A binder for this site on the bacterial citrate lyase acyl carrier protein faced a mixed chemical problem. Exposed aromatic side chains lay among arginines and acidic residues, beside a loop rich in small and polar residues, so one small surface had to accommodate oily, charged and hydrogen-bonding groups together.

The target sequence was: MELKKPAAAGTMESSDVMVTMCPNPGGGIQIELDSDVKAIFGRAIERTARDVLEEFGVKDALVRMVDKGALDFTIRARVQCAICRSAEVRYDWAKEDPCDRI

The starting design, a helical minibinder of 84 residues, was: SKMIKQLYNFLEQDFESADQFKNMFAIFMNEFVKELEKRGIPGADEIKERKDALLDLLEKNPFSLSQAISIAKKHIDQDAEILN

The two are predicted to dock like this:
Amino acid sequence: MELKKPAAAGTMESSDVMVTMCPNPGGGIQIELDSDVKAIFGRAIERTARDVLEEFGVKDALVRMVDKGALDFTIRARVQCAICRSAEVRYDWAKEDPCDRI
Amino acid sequence: SKMIKQLYNFLEQDFESADQFKNMFAIFMNEFVKELEKRGIPGADEIKERKDALLDLLEKNPFSLSQAISIAKKHIDQDAEILN
């Protein structure tokens, strides 16, 4: 899946995460994380984001995340939204298999 | 609770069109229901059925952005009541 434009999802509110995503042709997935809990949870937050990108078949992305204590499901939702906005693709909610959601 | 707060945090995002809103709402509600199921929260099955019905309604009708947001707000208020 190719990202086509910069996009964002989320808020700066407590318990949320702001995810911004840009095309990065040939550069792979690069994640920049800003989180008050980065030292303890940073690897888990990044792994969640990478898992979603892999599920959607995104090979190249520059991802910036500002975490205000988001739950794992919120991180997954915001990354998915950013992917779909950036790639200009419709989410297929009737299919629960990540491979079929594109 | 933190789960209910996420319903309202979703509504605080910027939306550019009805189609974008519908797509973002579908993504969020799918992940929200999955989390309810993972936690074994009472009412998760009802919320899942209500989610599926609403998403089908939004898909089949050409609502404006403001109409789609209004419908989603009412839906979220009812989900919050089920979770209380």

All structures and binding outcomes described here were predicted by computation, and none came from an assay. Each candidate was made from, and compared with, the baseline, meaning the best design up to that point.

## Candidate 1: D19N and E35K

All told, the D19N/E35K variant was predicted to bind the target far more weakly. In the baseline, binder Glu35 lay against target Phe73, and binder Asp19 only grazed target Arg90. The variant could not be placed reliably on the target, so its contacts offered no explanation.

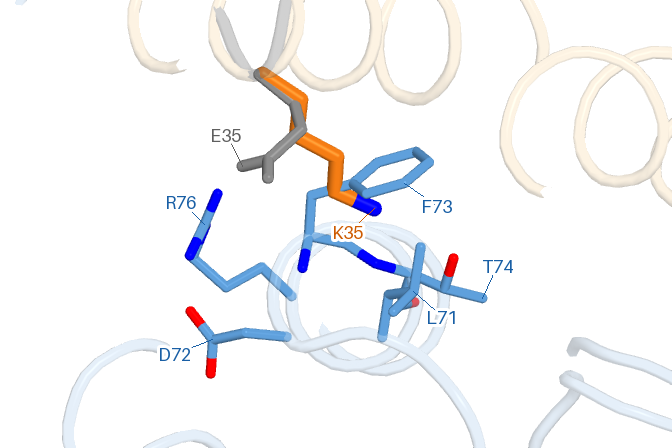
E35K, laid onto the baseline pose near target Asp72, Phe73 and Arg76, with the old side chain gray, the new one orange and target residues blue. Only one of the repeated predictions is pictured each time, with dashes for its possible hydrogen bonds; the text follows the consensus of the predictions, so the two can differ.

## Candidate 2: E12A

E12A rendered the binder more potent in predicted binding. Glu12, on the binder's first helix, had sat close to target Glu13, whereas alanine made no lasting contact. Relief of repulsion between the two carboxylates was the likely benefit, although neighboring contacts also shifted, with binder Gln13 moving from target Gly10 to Thr11 and Arg78. E12A was carried forward.

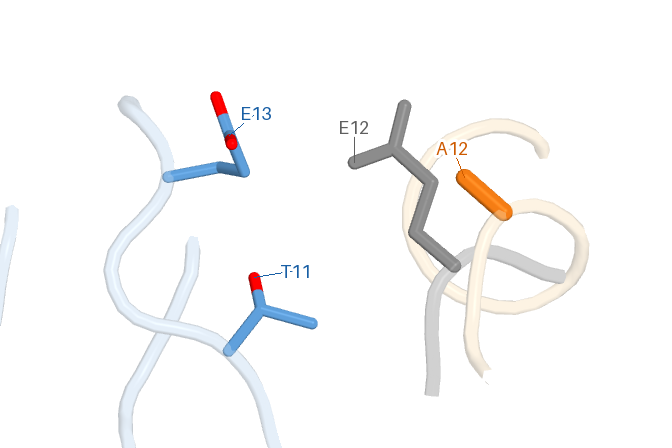
E12A beside target Thr11 and Glu13.

## Candidate 3: A26G

For modelled binding to the target, A26G was detrimental. Ala26, on the binder's second helix, had nestled against target Tyr91 and Trp93, while glycine only brushed Trp93. Removing the methyl group probably left these rings less well covered, and glycine may also have loosened the helix.

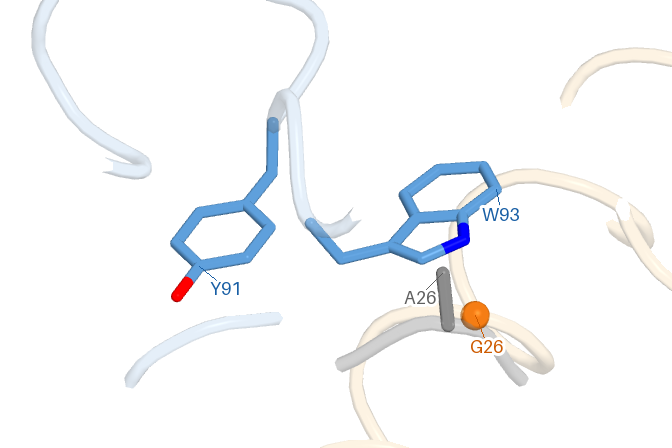
A26G with target Tyr91 and Trp93.

## Candidate 4: E31Q

The E31Q variant was computed to bind more weakly. Glu31, on the binder's second helix, had formed a salt bridge with target Arg76 and a hydrogen bond with target Gln80. Glutamine kept the hydrogen bond but lost the bridge, along with packing against target Phe73 and Arg76. Because the two side chains are similar in size, the missing charge was the likely cause.

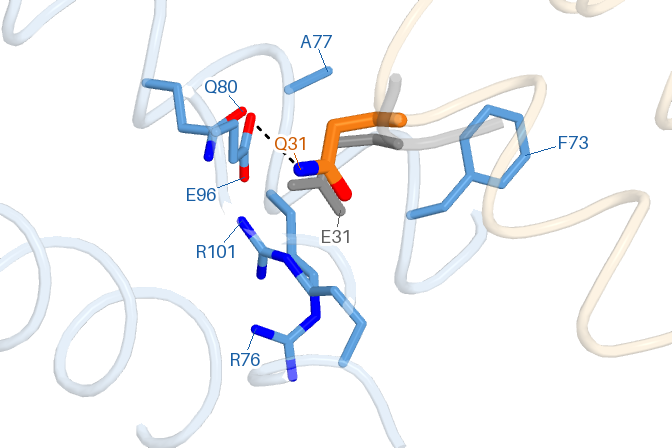
E31Q among target Phe73, Arg76, Ala77 and Gln80.

## Candidate 5: L7F and E31N

Together, L7F and E31N left the binder far less potent in predicted binding. Binder Leu7 had touched target Phe73, but the larger phenylalanine found no stable partner. Binder Asn31 hydrogen-bonded to target Arg76 and Gln80 without replacing the salt bridge. Either mutation could have contributed.

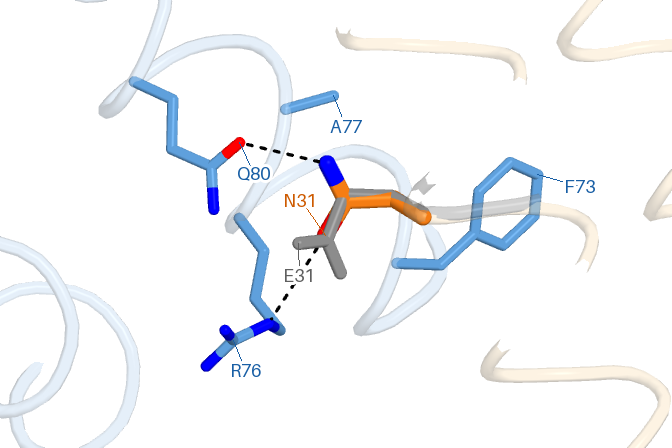
E31N with target Phe73, Arg76, Ala77 and Gln80.

## Candidate 6: Q6E and E37K

For predicted binding, Q6E with E37K was highly beneficial. Binder Glu6 kept the glutamine's packing and its hydrogen bonds to target Thr74 and the Leu71 backbone, and added one to target Ser15. Nearby, binder Lys2 gained hydrogen bonds to target Ser15 and the Gly69 backbone, as did binder Asn9 to the Ser15 backbone. Binder position 37 went from no lasting contact to a glancing one with target Asp100. The richer network around Glu6 plausibly explained the gain, but the mutations were not separated. Both entered the baseline.

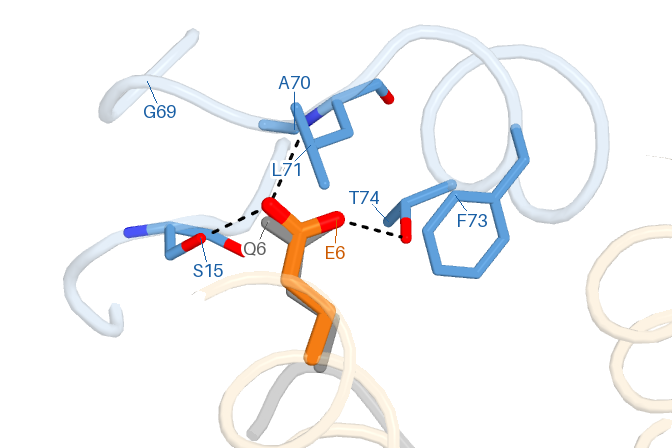
Q6E among target Ser15, Ala70, Leu71, Phe73 and Thr74.

## Candidate 7: E31T and K48R

Overall, the E31T/K48R variant was expected to bind far more weakly. Binder Thr31 still lay against target Phe73 and Ala77, but the short, neutral side chain engaged neither Arg76 nor Gln80. On the binder's third helix, Lys48 had paired with target Asp100, whereas arginine rested against target Arg101. The salt bridge lost at either position could have mattered.

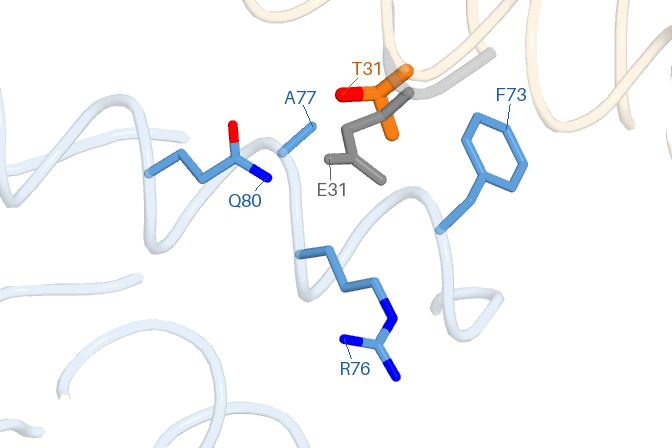
E31T near target Phe73, Arg76, Ala77 and Gln80.

## Candidate 8: K2N and Q13R

K2N and Q13R rendered the binder far less potent in modelled binding. Binder Asn2 lost the lysine's hydrogen bonds to target Ser15 and Gly69 and scarcely reached Leu71. Binder Arg13 gave up the glutamine's hydrogen bond to the target Gly10 backbone and only skimmed Thr11. Polar anchors at both ends of the first helix thus appeared to have loosened.

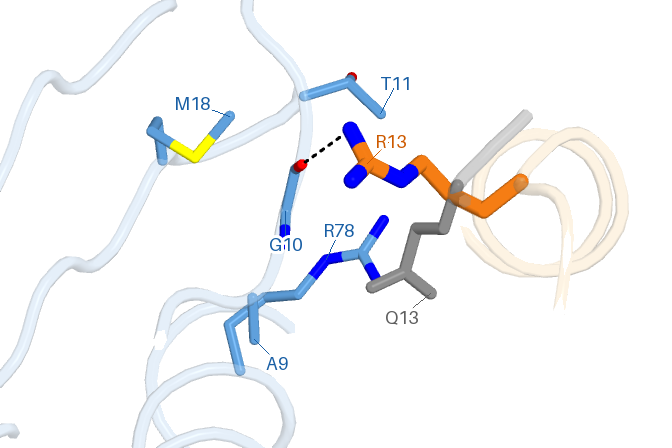
Q13R with target Gly10, Thr11 and Arg78.

## Candidate 9: F10I and F28D

For computed binding, F10I with F28D was severely detrimental. Binder Phe28 had covered target Phe73 and Ala77, while binder Phe10 made marginal contact with target Arg78. No dependable model of the complex emerged. Replacing both aromatic residues, one with a charge, may have disturbed the interface or the binder's own fold.

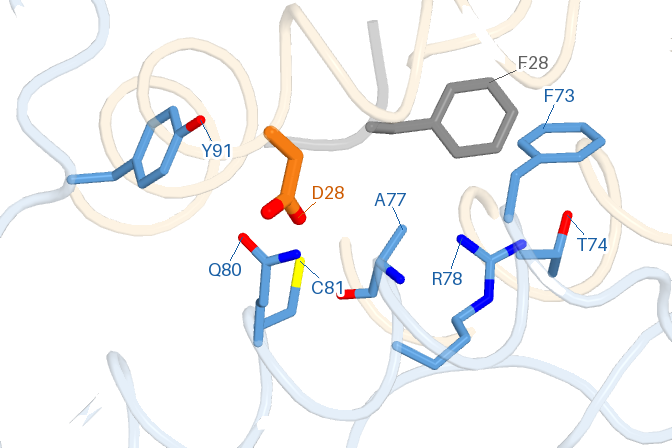
F28D, laid onto the baseline pose near target Phe73, Ala77, Arg78 and Cys81.

## Candidate 10: M24D and F28T

All told, the M24D/F28T variant was predicted to bind more strongly. Binder Asp24 preserved the methionine's contact with target Cys81 and added a salt bridge to target Arg85. Binder Thr28 traded the phenylalanine's packing for light contacts with target Ala77, Arg78 and Cys81. The new charge pair plausibly outweighed any cost of losing the ring, though the individual effects were unresolved. Both mutations were carried forward.

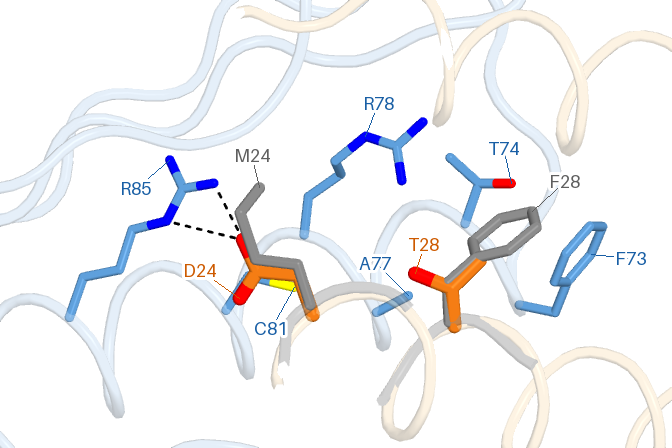
M24D and F28T with target Phe73, Ala77, Cys81 and Arg85.

## Candidate 11: N23Y and I27F

N23Y and I27F made the binder far less potent in predicted binding. Binder Tyr23 kept a hydrogen bond to the target Tyr91 backbone and spread onto Cys84, Arg90 and Trp93, while binder Phe27 left target Ala77 and reached Phe56 and Cys84. However, binder Ala26 and Asn30 lost interactions with target Tyr91, as did binder Asp52 with Trp93. The larger rings probably disrupted the fit of their neighbors.

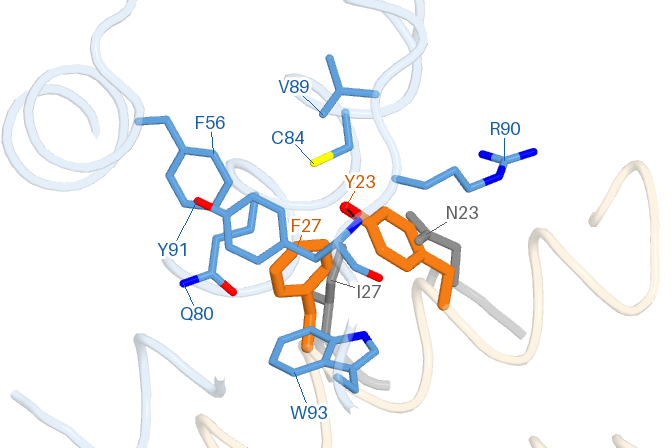
N23Y and I27F among target Phe56, Cys84, Arg90, Tyr91 and Trp93.

## Candidate 12: Q13Y and N23F

For modelled binding, Q13Y with N23F was detrimental. Binder Tyr13 hydrogen-bonded to the target backbone at Ala8 instead of Gly10. Binder Phe23 touched target Cys84, Arg90 and Tyr91 but lacked the asparagine's hydrogen bond to the Tyr91 backbone. Added aromatic surface apparently did not make up for the altered polar contacts.

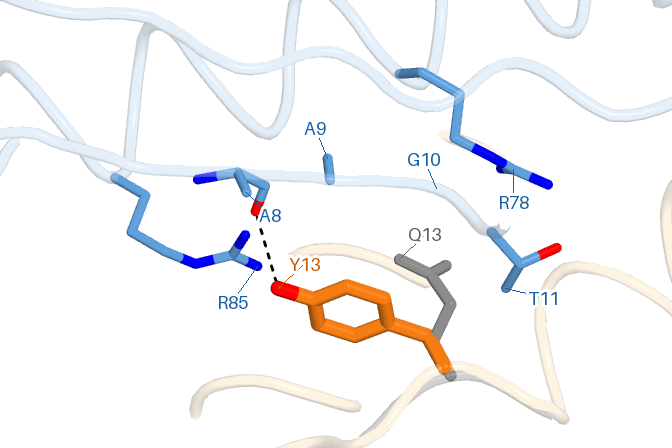
Q13Y beside target Ala8, Ala9 and Gly10.

## Candidate 13: Q13R

The variant carrying Q13R alone was computed to bind more weakly. In the binder's loop, arginine lost the hydrogen bond to the target Gly10 backbone, settled against Thr11 and approached target Arg85. Both the missing bond and repulsion between positive charges were plausible causes.

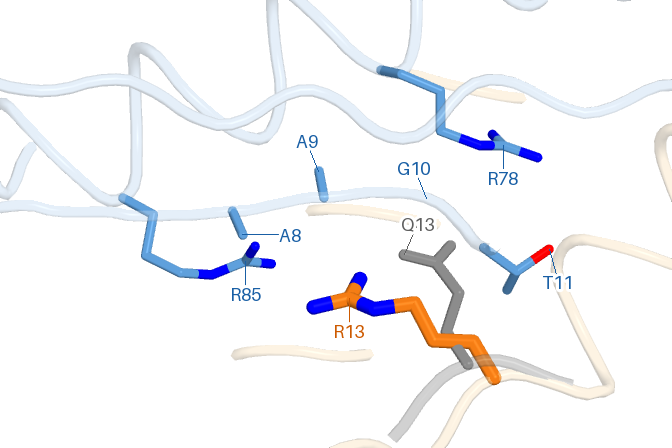
Q13R near target Gly10, Thr11 and Arg85.

## Candidate 14: D52L

D52L rendered the binder neither appreciably more nor less potent in predicted binding. Aspartate and leucine on the binder's third helix both leaned on target Trp93, suggesting that this contact gained little from a more hydrophobic side chain. The baseline kept Asp52.

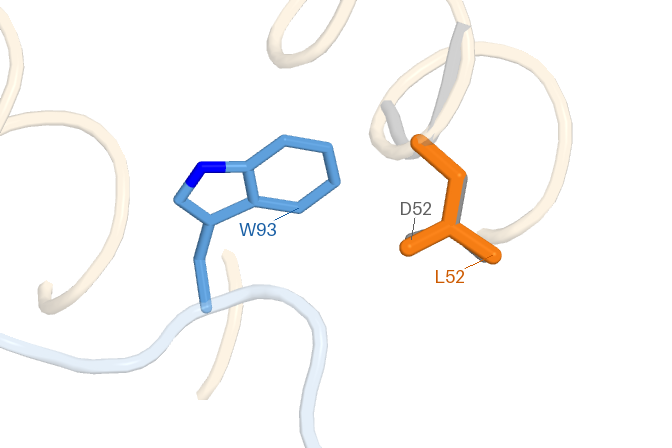
D52L beside target Trp93.

## Candidate 15: D24V

For predicted binding, D24V was strongly detrimental. Binder Val24 still touched target Cys81 but could not form the salt bridge to Arg85. This single mutation supported a role for the carboxylate, although valine's branched shape, which suits helices poorly, may have added to the penalty.

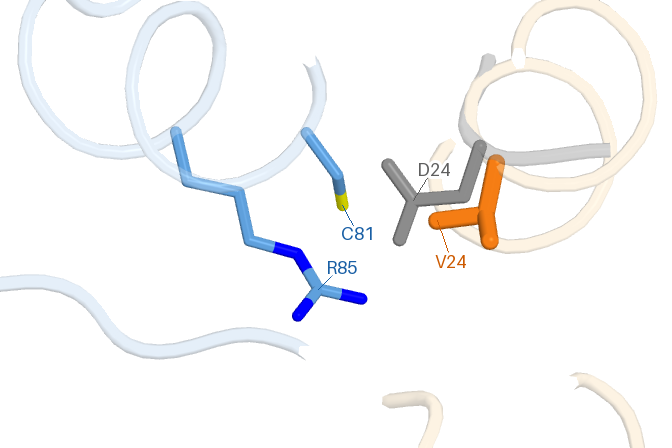
D24V with target Cys81 and Arg85.

## Candidate 16: N9A and E31G

On balance, the N9A/E31G variant was expected to bind more weakly. Binder Ala9 touched target Asp16 but lost the asparagine's hydrogen bonds to the backbone of target Ser14 and Ser15. Binder Gly31 lost the links to target Arg76 and Gln80, retaining only faint contact with Phe73. The result fitted the other replacements of Glu31, leaving the share of N9A uncertain.

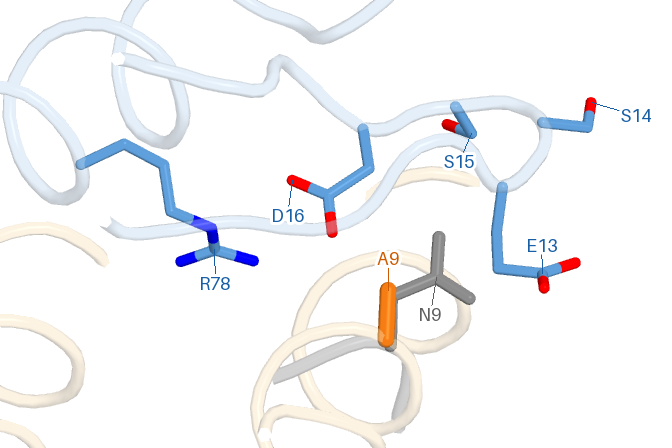
N9A near target Ser14, Ser15 and Asp16.

## Candidate 17: E59A

E59A left the binder's modelled potency about unchanged. Binder Glu59 had formed a salt bridge with target Arg90 and a hydrogen bond with target Trp93, and alanine kept neither. The contacts did not explain this tolerance, though water may have competed well for those groups. The mutation was not retained.

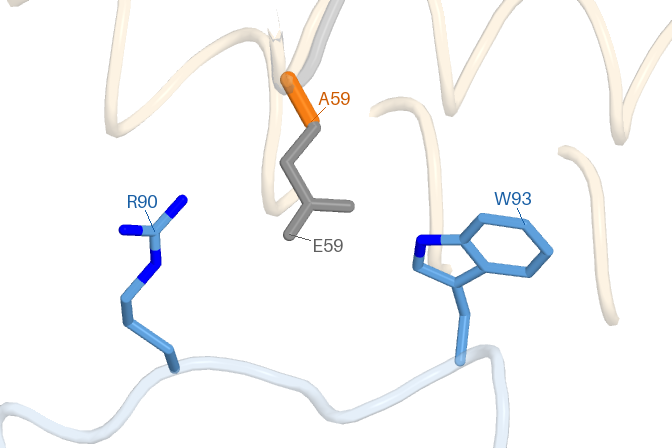
E59A with target Arg90 and Trp93.

## Candidate 18: E59D

For computed binding, E59D was essentially neutral. The binder's shorter aspartate preserved both interactions with target Arg90 and Trp93. Since alanine had fared similarly, this position probably contributed little, and the baseline kept Glu59.

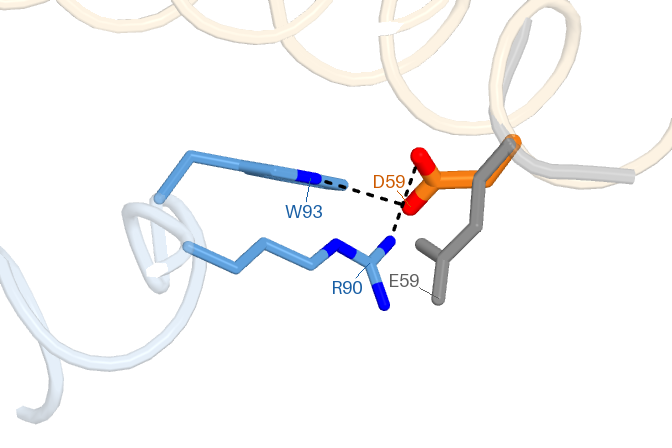
E59D with target Arg90 and Trp93.

## Candidate 19: E6Q and Y8S

All told, the E6Q/Y8S variant was predicted to bind more weakly. Binder Gln6 gained a hydrogen bond to the target Gly69 backbone but lost the one to Ser15, and binder Lys2 lost its bonds to both. Neither tyrosine nor serine at binder position 8 held a lasting target contact. This pointed again to the Glu6 network, although an indirect effect of Y8S could not be excluded.

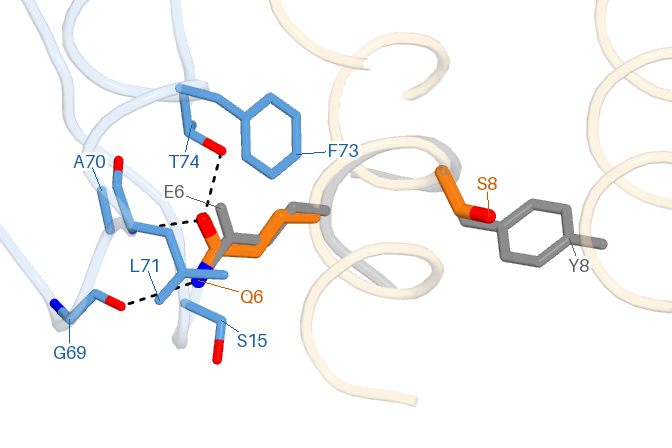
E6Q and Y8S with target Ser15, Gly69, Leu71, Phe73 and Thr74.

## The resulting design

Candidate 10 was the best design overall. It carried Q6E, E12A, M24D, F28T and E37K, had a confidently modelled interface, and was predicted to bind far more strongly than the start.

Its sequence was: SKMIKELYNFLAQDFESADQFKNDFAITMNEFVKELKKRGIPGADEIKERKDALLDLLEKNPFSLSQAISIAKKHIDQDAEILN

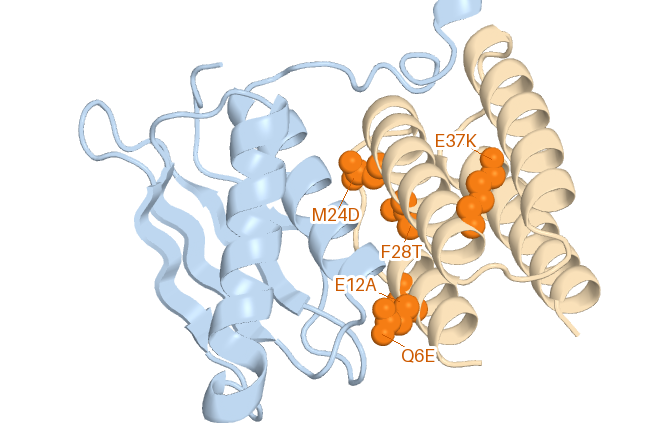
The final complex, with the target pale blue, the binder pale orange and side chains that differ from the start as orange spheres.

## What the predictions favored

The predictions favored acidic binder residues where each had a specific target partner: Glu6 at Ser15 and Thr74, Asp24 at Arg85, and Glu31 at Arg76 and Gln80. Around these, they favored hydrogen bonds to the target's loop backbone from binder Lys2, Asn9, Gln13 and Asn23, although only Gln13 was tested alone. Modestly sized nonpolar residues completed the fit, with binder Ala26 against target Tyr91 and Trp93 and, on the evidence of paired mutations, binder Leu7 against Phe73 and binder Ile27 between Ala77 and Tyr91. Binder positions 52 and 59 tolerated the replacements tried, and position 28 did not require a ring when Asp24 was present.

The predictions disfavored an acid at binder position 12 beside target Glu13, arginine at binder position 13, glycine at 26, and loss of the carboxylate at 24 or 31. Candidates with aromatic rings at binder positions 23 or 27 also fared worse despite touching more of the target, suggesting that matched charge, hydrogen bonding and size counted for more here than added bulk.